Biochemist: The target is spore-associated protein A from Jiangellaceae: MAAAAGPCGSSYRHIGHYPIGSSPVLGYMDVYWSGTTKRNCMVVNHSSATYGIKLYTEASIWPYGWSPPSCPSSVGCDGGMYSYYAGPVYTPAGVDMSNRCLNLKGVVDWTTATRTRVHCG

The starting binder is an antibody Fv, numbered sequentially along each chain: VH: EVQLVESGGGLVQPGGSLRLSCAASGFTFSDFPMNWVRQAPGKGLEWVGQIRGKFKGGTTHYAESVKGRFTISRDDSKNSLYLQMNSLKTEDTAVYYCARLPPSEPYGQYWGQGTTVTVSS VL: DIVMTQTPLSLSVTPGQPASISCKSSQSELETGTYILVNWVLQKPGQSPQRLIYEASNRDSGVPDRFSGSGSGTDFTLKISRVEAEDVGVYYCMQYSDIPTFGQGTKLEIK

Co-folded model of the target and the binder:
């Protein structure tokens, strides 16, 4: 049974943790999956080095082969000057991600990390 | 309104030095990385370098063609960006643009009018 | 560094006709594991550059809908459905994951 709801909701479980930047790592892309909604979700969290510092922070998530989502504010993109995190952001409702690959973009302090063709099912 | 105004261009001999300035207004200057981009006569745009904003004291990055000769600095109290150019070569002849080039919304992309540097004997 | 290669380098287009500009990156997302973030920038005669398209397909505010961008992987395209006189200038593709790099530019003229 699910514990207390996480950042994406109670049906979502954590499946990925990817760094943004290095020396130091500035933040992380934390990726989730729900077998109930068939969607992926992501939060970009500040690292211990950037925690509480207001910096440009962005989370973007979309299916591989699709165009990136509209930013700075849509189901798939959240971007702004934030101190702790951006998101949650979700793949499109009604698109079954079970057998699809995922694209990710995370930004902290204008430093960008991307992942493409991940979590393919 | 966001404005970027370059100054300091002129004629200089090979081996000489020149310092460009860019005055910024209409936004929180310290929040943004700032870039220098140049355009040689009849040629395309070439990125020169970047200085980051708040985190890590304004870390700098340079194109290989200028590394070791050019230095980017900023003075956030004066909303000003600088390019110190040393050991100038004829191939450095260009219009130099100050630019705010965020990779995505919400903040938009802005360019100055440019200032011309001519390096000739 | 990621090299961006544009084709064609020059276009002459009859007003009202479509135009298409291609941009290819030197590295694929399959080779690097990294999605290439592409912008399109227009420099009109006598003006500073201005962004038209961000992240391959999103139009900037105020950009007419006759401009569209598409592509993924290494292959990106800017299309103008009906070229107008105000569209003359040099079009650059640009990537900006950490540092920006520009294509060579495509000069668009009205014939």

How does it sit on the target?

Structural biologist: It has no reliably predicted position. All the structures and binding outcomes we discuss are computed rather than measured.

Biochemist: Is the light-chain Y35I variant likely to gain or lose affinity?

Structural biologist: It is predicted to gain a great deal, and becomes the running best. The Fv now settles into place, with I35, in CDR-L1, against target W62, N103, T114, R115 and T116, and a backbone hydrogen bond to T114. A compact hydrophobic side chain probably fits this strand surface better than a long phenolic one.

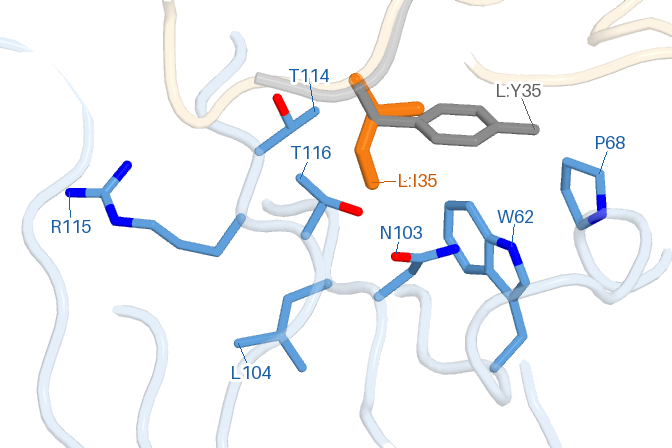
Light-chain Y35I, with the old side chain gray, the new one orange, and target residues including W62, N103 and T114 blue. Only one of the repeated predictions is pictured each time, with dashes for its possible hydrogen bonds; a bond that most other predictions lack is treated as absent in the text.

Biochemist: Would heavy-chain F55Y + heavy-chain L101I + light-chain T34G be worth keeping?

Structural biologist: No, predicted binding declines. In CDR-H2, Y55 meets the same target residues as the phenylalanine: L26, T50, I53, L55 and D109. Position 101 of CDR-H3 makes no lasting contact either way. Light-chain 34 loses a glancing touch on target T116, while light-chain L30 and I35 lose target R117 and R115, respectively. CDR-L1 may be shifting, but no single mutation can be blamed.

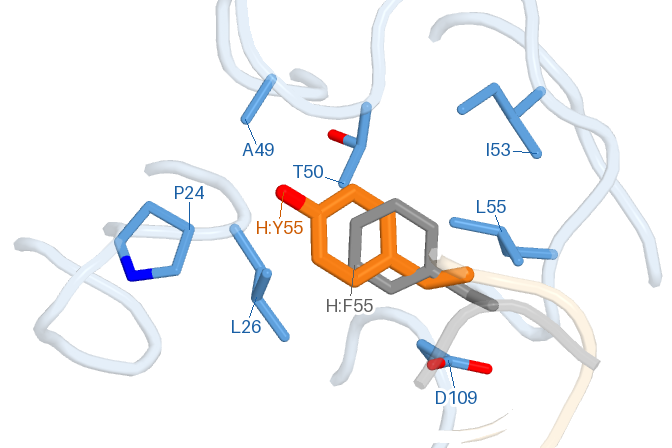
Heavy-chain F55Y beside target L26, T50, I53, L55 and D109.

Biochemist: How does heavy-chain D31F + heavy-chain R52L + light-chain G33H bind compared with the running best?

Structural biologist: Far more weakly, by prediction, and with no dependable pose. Heavy-chain D31, in CDR-H1, normally rests on target M81 and makes a backbone hydrogen bond to W110. Heavy-chain R52, in CDR-H2, hydrogen-bonds to target D109 and T111, while light-chain G33 only brushes the target. Losing the arginine's bonds is one plausible cause.

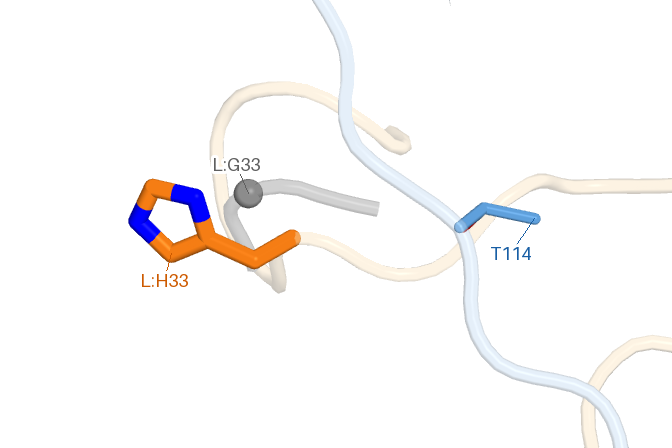
Light-chain G33H near target T114, overlaid on the earlier pose.

Biochemist: Is light-chain T34G alone an improvement?

Structural biologist: No, it is a large predicted regression, and the Fv cannot be placed reliably. The threonine only grazes target T114 and T116, so contacts don't explain this. Glycine may loosen CDR-L1, though that leaves unclear why the combination containing it suffers less.

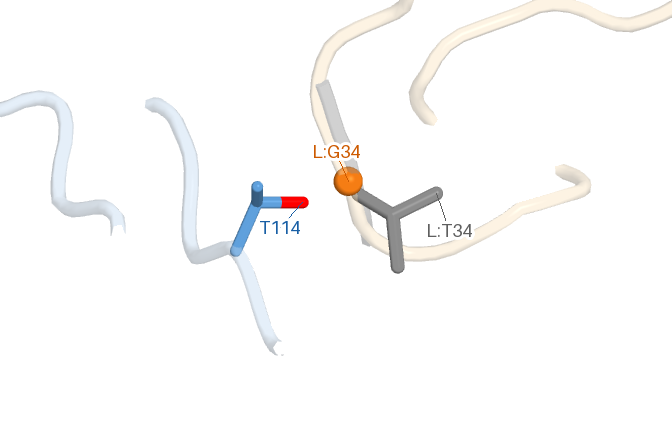
Light-chain T34G next to target T114.

Biochemist: What does light-chain I35T do to affinity?

Structural biologist: It sharply lowers predicted affinity, and the pose becomes uncertain. Threonine keeps isoleucine's branching but is smaller and polar. Since tyrosine also fares poorly, I infer that the patch around target W62 and T114 prefers a medium-sized, nonpolar side chain.

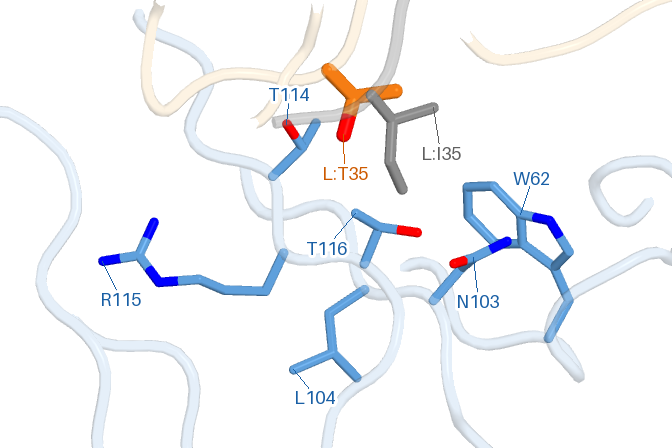
Light-chain I35T on the earlier pose, with target W62, N103, T114 and T116.

Biochemist: Should heavy-chain S104E + heavy-chain Y107L + light-chain E55Y gain or lose affinity?

Structural biologist: It is expected to lose heavily, with no clear placement. In the running best, S104 of CDR-H3 hydrogen-bonds to target E58, heavy-chain Y107 lies against target Y56 and W110, and E55 of CDR-L2 forms a salt bridge with target K105. Replacing light-chain E55 removes a negative charge near target E58, but sacrifices that bridge, and heavy-chain E104 could introduce fresh repulsion. The effects can't be separated.

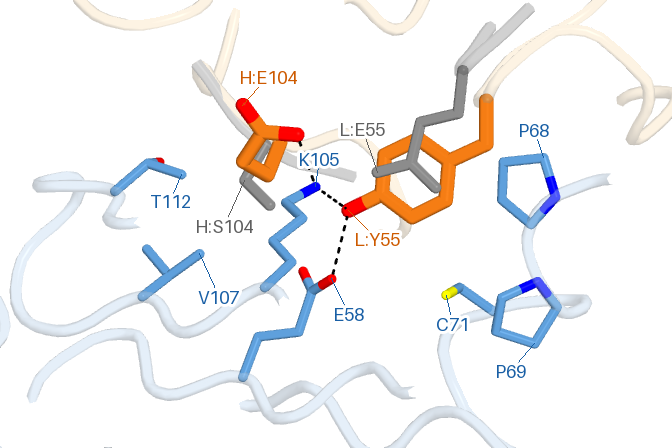
Heavy-chain S104E and light-chain E55Y with target residues including E58 and K105.

Biochemist: If heavy-chain Y107K were adopted, would it be worth keeping?

Structural biologist: No, computed binding falls steeply. The tyrosine contacts target Y56 and W110, whereas lysine finds no stable partner. A flexible, charged chain seems a poor substitute for a ring against these aromatics.

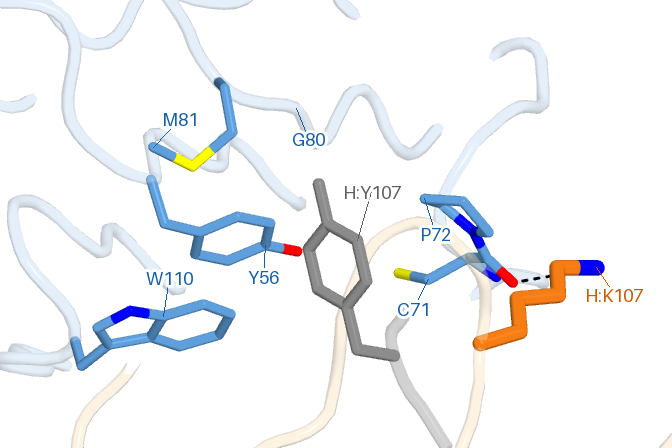
Heavy-chain Y107K near target Y56, M81 and W110.

Biochemist: How does heavy-chain R52T compare with the running best?

Structural biologist: It is modelled to bind much more weakly, without a settled pose. Arginine lies against target W110 while hydrogen-bonding to T111 and the backbone of D109. Threonine is probably too short to do these jobs.

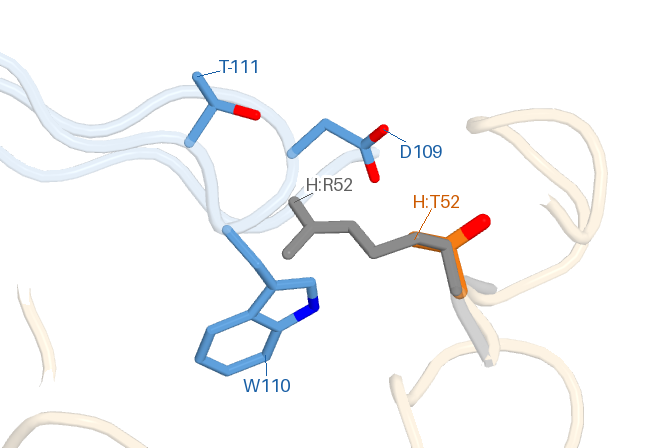
Heavy-chain R52T superimposed on the earlier pose, beside target D109, W110 and T111.

Biochemist: Does heavy-chain F55N + heavy-chain P102F + light-chain E29Q improve binding?

Structural biologist: No, the prediction is a major regression with no trustworthy pose. Heavy-chain F55 ordinarily covers target L26, I53 and L55, heavy-chain P102 meets target W110, and light-chain E29 touches target T116. Asparagine may cover that greasy patch poorly, and removing proline could reshape CDR-H3, but neither is isolated here.

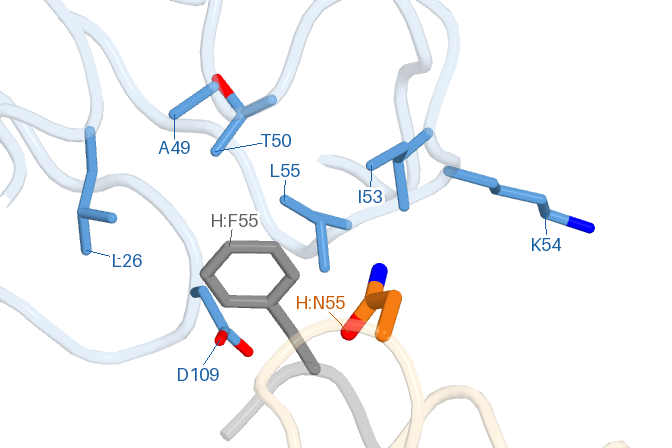
Heavy-chain F55N among target L26, T50, I53 and L55.

Biochemist: What does heavy-chain R52L do to affinity by itself?

Structural biologist: It greatly lowers it in the predictions, leaving the placement unresolved. Leucine offers hydrophobic bulk but no side-chain hydrogen bonds to target D109 or T111. Together with threonine's result, this suggests the position needs both reach and hydrogen-bond donors.

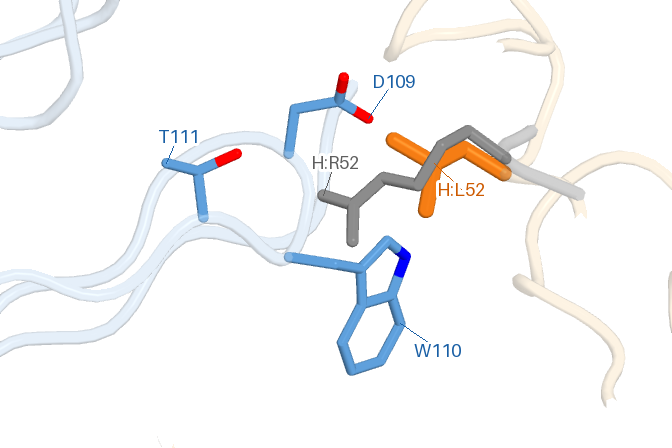
Heavy-chain R52L with target D109, W110 and T111, shown on the earlier pose.

Biochemist: Is heavy-chain F32L + heavy-chain Y107R + light-chain G33S likely to gain or lose affinity?

Structural biologist: A large loss is predicted, and no convincing pose emerges. Heavy-chain F32 and Y107 both press on target W110, whereas light-chain G33 hardly reaches the target. Removing both rings may be the problem, though the serine could contribute.

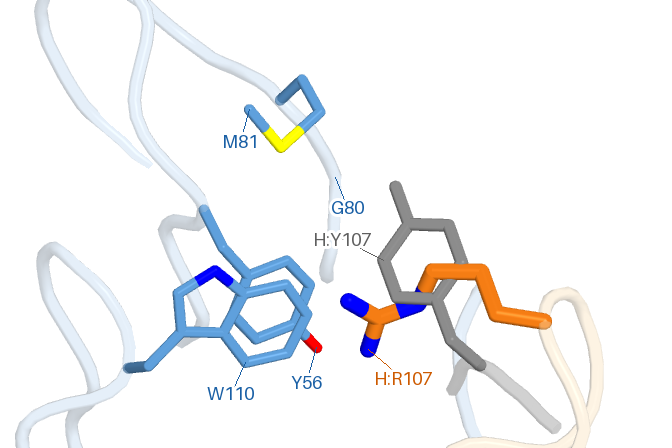
Heavy-chain Y107R overlaid on the earlier pose, near target Y56 and W110.

Biochemist: Would heavy-chain P106Y be worth adopting?

Structural biologist: Yes, predicted binding improves, making this the running best. The proline in CDR-H3 touches target Y56 and P72. Tyrosine instead spans target E58, C71, P72, D78 and G79, and hydrogen-bonds to the backbone of C77, D78 and G79. Heavy-chain S104 gains a hydrogen bond to target Y56, and heavy-chain E105 reaches target C71. These gains apparently outweigh E105 approaching the like-charged target E58 and light-chain L30 leaving target R117.

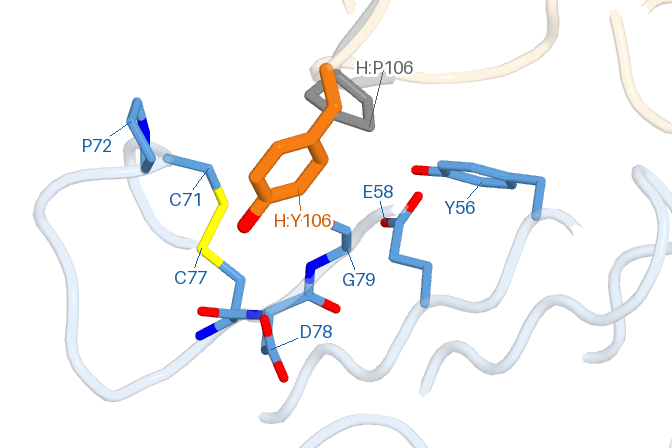
Heavy-chain P106Y with target Y56, C71, P72 and C77 through G79.

Biochemist: How does light-chain A56I bind relative to that design?

Structural biologist: About equally, by prediction, so it isn't carried forward. The alanine in CDR-L2 has no persistent contact, while isoleucine reaches target P68, and light-chain L30 regains target R117. Extra contact need not bring a benefit.

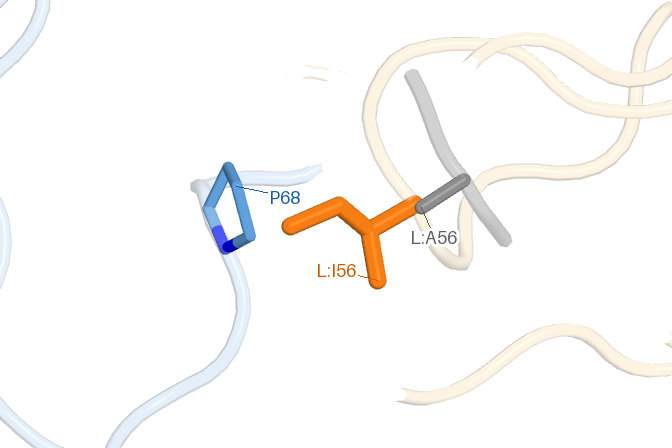
Light-chain A56I beside target P68.

Biochemist: Does light-chain G33N represent an improvement?

Structural biologist: No, computed binding is essentially unchanged, and the running best stands. Glycine skims target T114; asparagine also skims R115, T116 and V118 without engaging firmly. Elsewhere, heavy-chain F55 loses target L26.

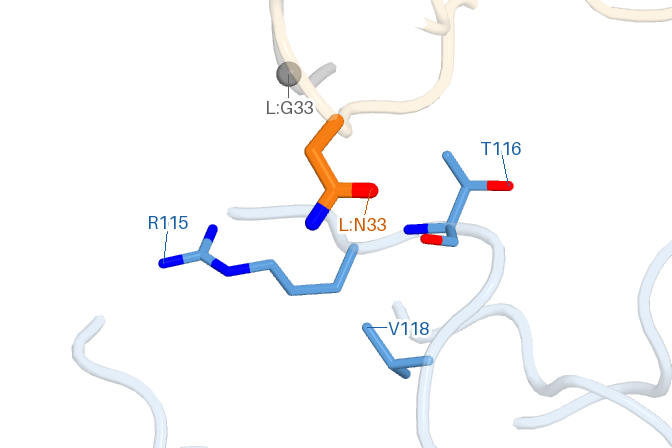
Light-chain G33N near target R115, T116 and V118.

Biochemist: What does heavy-chain Y106I + light-chain G33N + light-chain L37F do to affinity?

Structural biologist: It raises predicted affinity, and all three mutations enter the running best. Heavy-chain I106 gives up the tyrosine's hydrogen bonds and nestles against target Y56, C71 and G79, while heavy-chain E105 no longer sits close to target E58. Light-chain N33 now forms a backbone-to-backbone hydrogen bond with target T116. Light-chain 37, also in CDR-L1, trades target P68 for W62, K105 and T114, where a ring may extend the packing around light-chain I35. G33N alone is neutral, so the gain appears to need at least one of the other mutations.

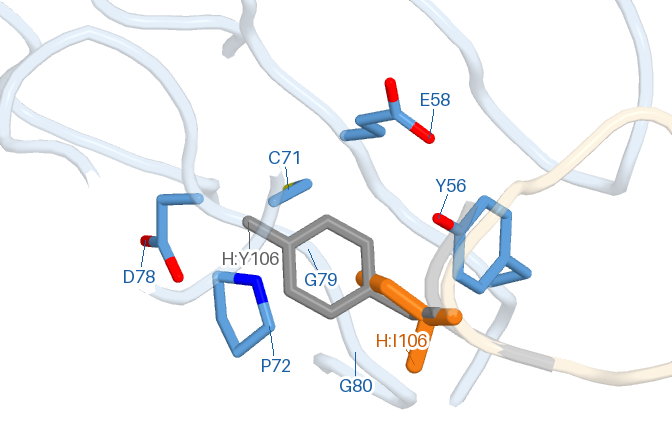
Heavy-chain Y106I with target Y56, E58, C71 and G79.

Biochemist: Would you expect heavy-chain D31I + F32W + S104Q to gain or lose affinity?

Structural biologist: To lose a lot, according to the predictions, which give no firm pose. Heavy-chain D31 and F32 normally engage target W110, and heavy-chain S104 hydrogen-bonds to target Y56. Tryptophan and glutamine may crowd those aromatics, but the cause isn't isolated.

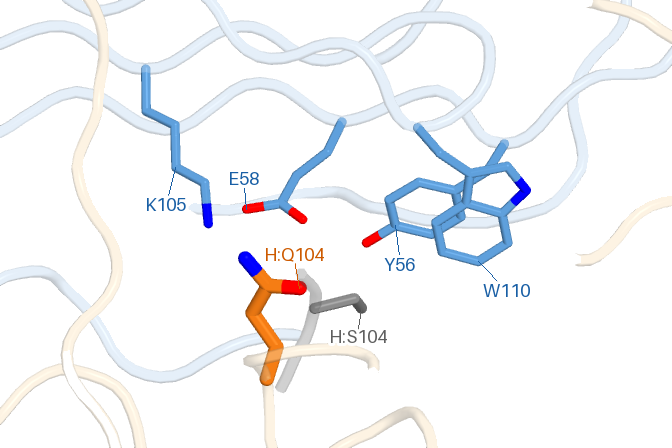
Heavy-chain S104Q on the earlier pose, near target Y56, E58, K105 and W110.

Biochemist: Would heavy-chain D31T + F55H + S104M be worth keeping?

Structural biologist: No, modelled binding declines severely, and the placement is again uncertain. The original residues contact target M81, the I53 and L55 patch, and Y56, respectively. Histidine is more polar than phenylalanine, and methionine lacks serine's hydroxyl; either might matter, as might the threonine.

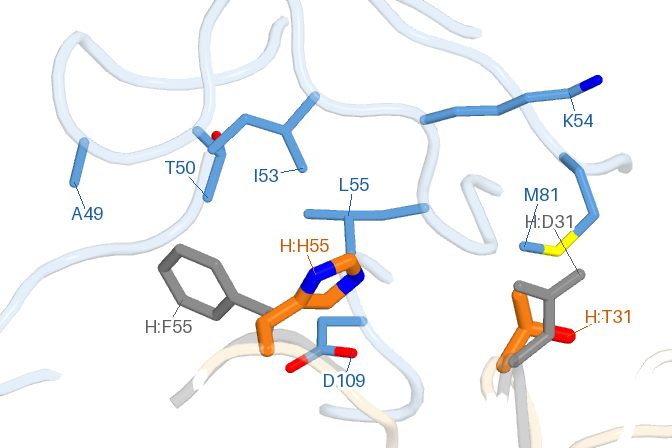
Heavy-chain F55H and D31T laid onto the earlier pose, with target I53, L55, M81 and D109.

Biochemist: Which design is best overall?

Structural biologist: The one differing from the start by heavy-chain P106I and light-chain G33N + Y35I + L37F: VH: EVQLVESGGGLVQPGGSLRLSCAASGFTFSDFPMNWVRQAPGKGLEWVGQIRGKFKGGTTHYAESVKGRFTISRDDSKNSLYLQMNSLKTEDTAVYYCARLPPSEIYGQYWGQGTTVTVSS VL: DIVMTQTPLSLSVTPGQPASISCKSSQSELETNTIIFVNWVLQKPGQSPQRLIYEASNRDSGVPDRFSGSGSGTDFTLKISRVEAEDVGVYYCMQYSDIPTFGQGTKLEIK

It is predicted to bind far better than the start, with moderate confidence in its interface.

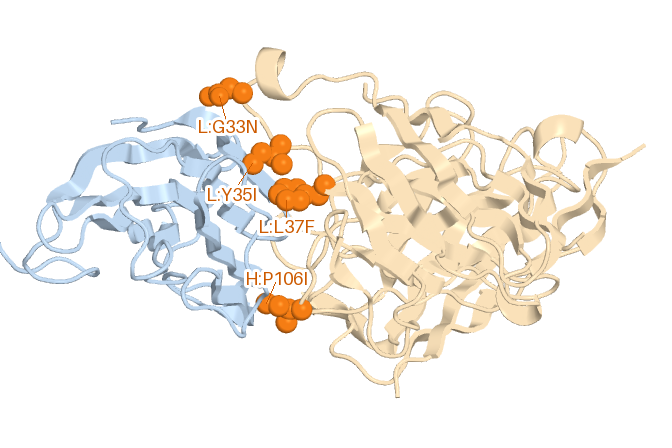
The whole final complex, with the target pale blue, the binder pale orange, and side chains that differ from the start as orange spheres.

Biochemist: What does this target want from a binder?

Structural biologist: The predictions favor surrounding target W110 with rings, supplied by heavy-chain F32, P33, P102, P103 and Y107, alongside a long hydrogen-bond donor, heavy-chain R52. Around target W62 and T114, they favor a compact hydrophobic residue at light-chain 35, with CDR-L1 making backbone hydrogen bonds along the target strand. At heavy-chain 106, tyrosine outperforms proline, and isoleucine serves in the best combination, with light-chain N33 and F37.

The best design also keeps heavy-chain F55 on the hydrophobic patch, a small hydroxyl at heavy-chain 104 beside target Y56, and light-chain E55 opposite target K105, though these are only varied in combinations. The predictions argue most clearly against shortening heavy-chain R52, replacing heavy-chain Y107 with lysine, putting glycine at light-chain 34, or placing tyrosine or threonine at light-chain 35.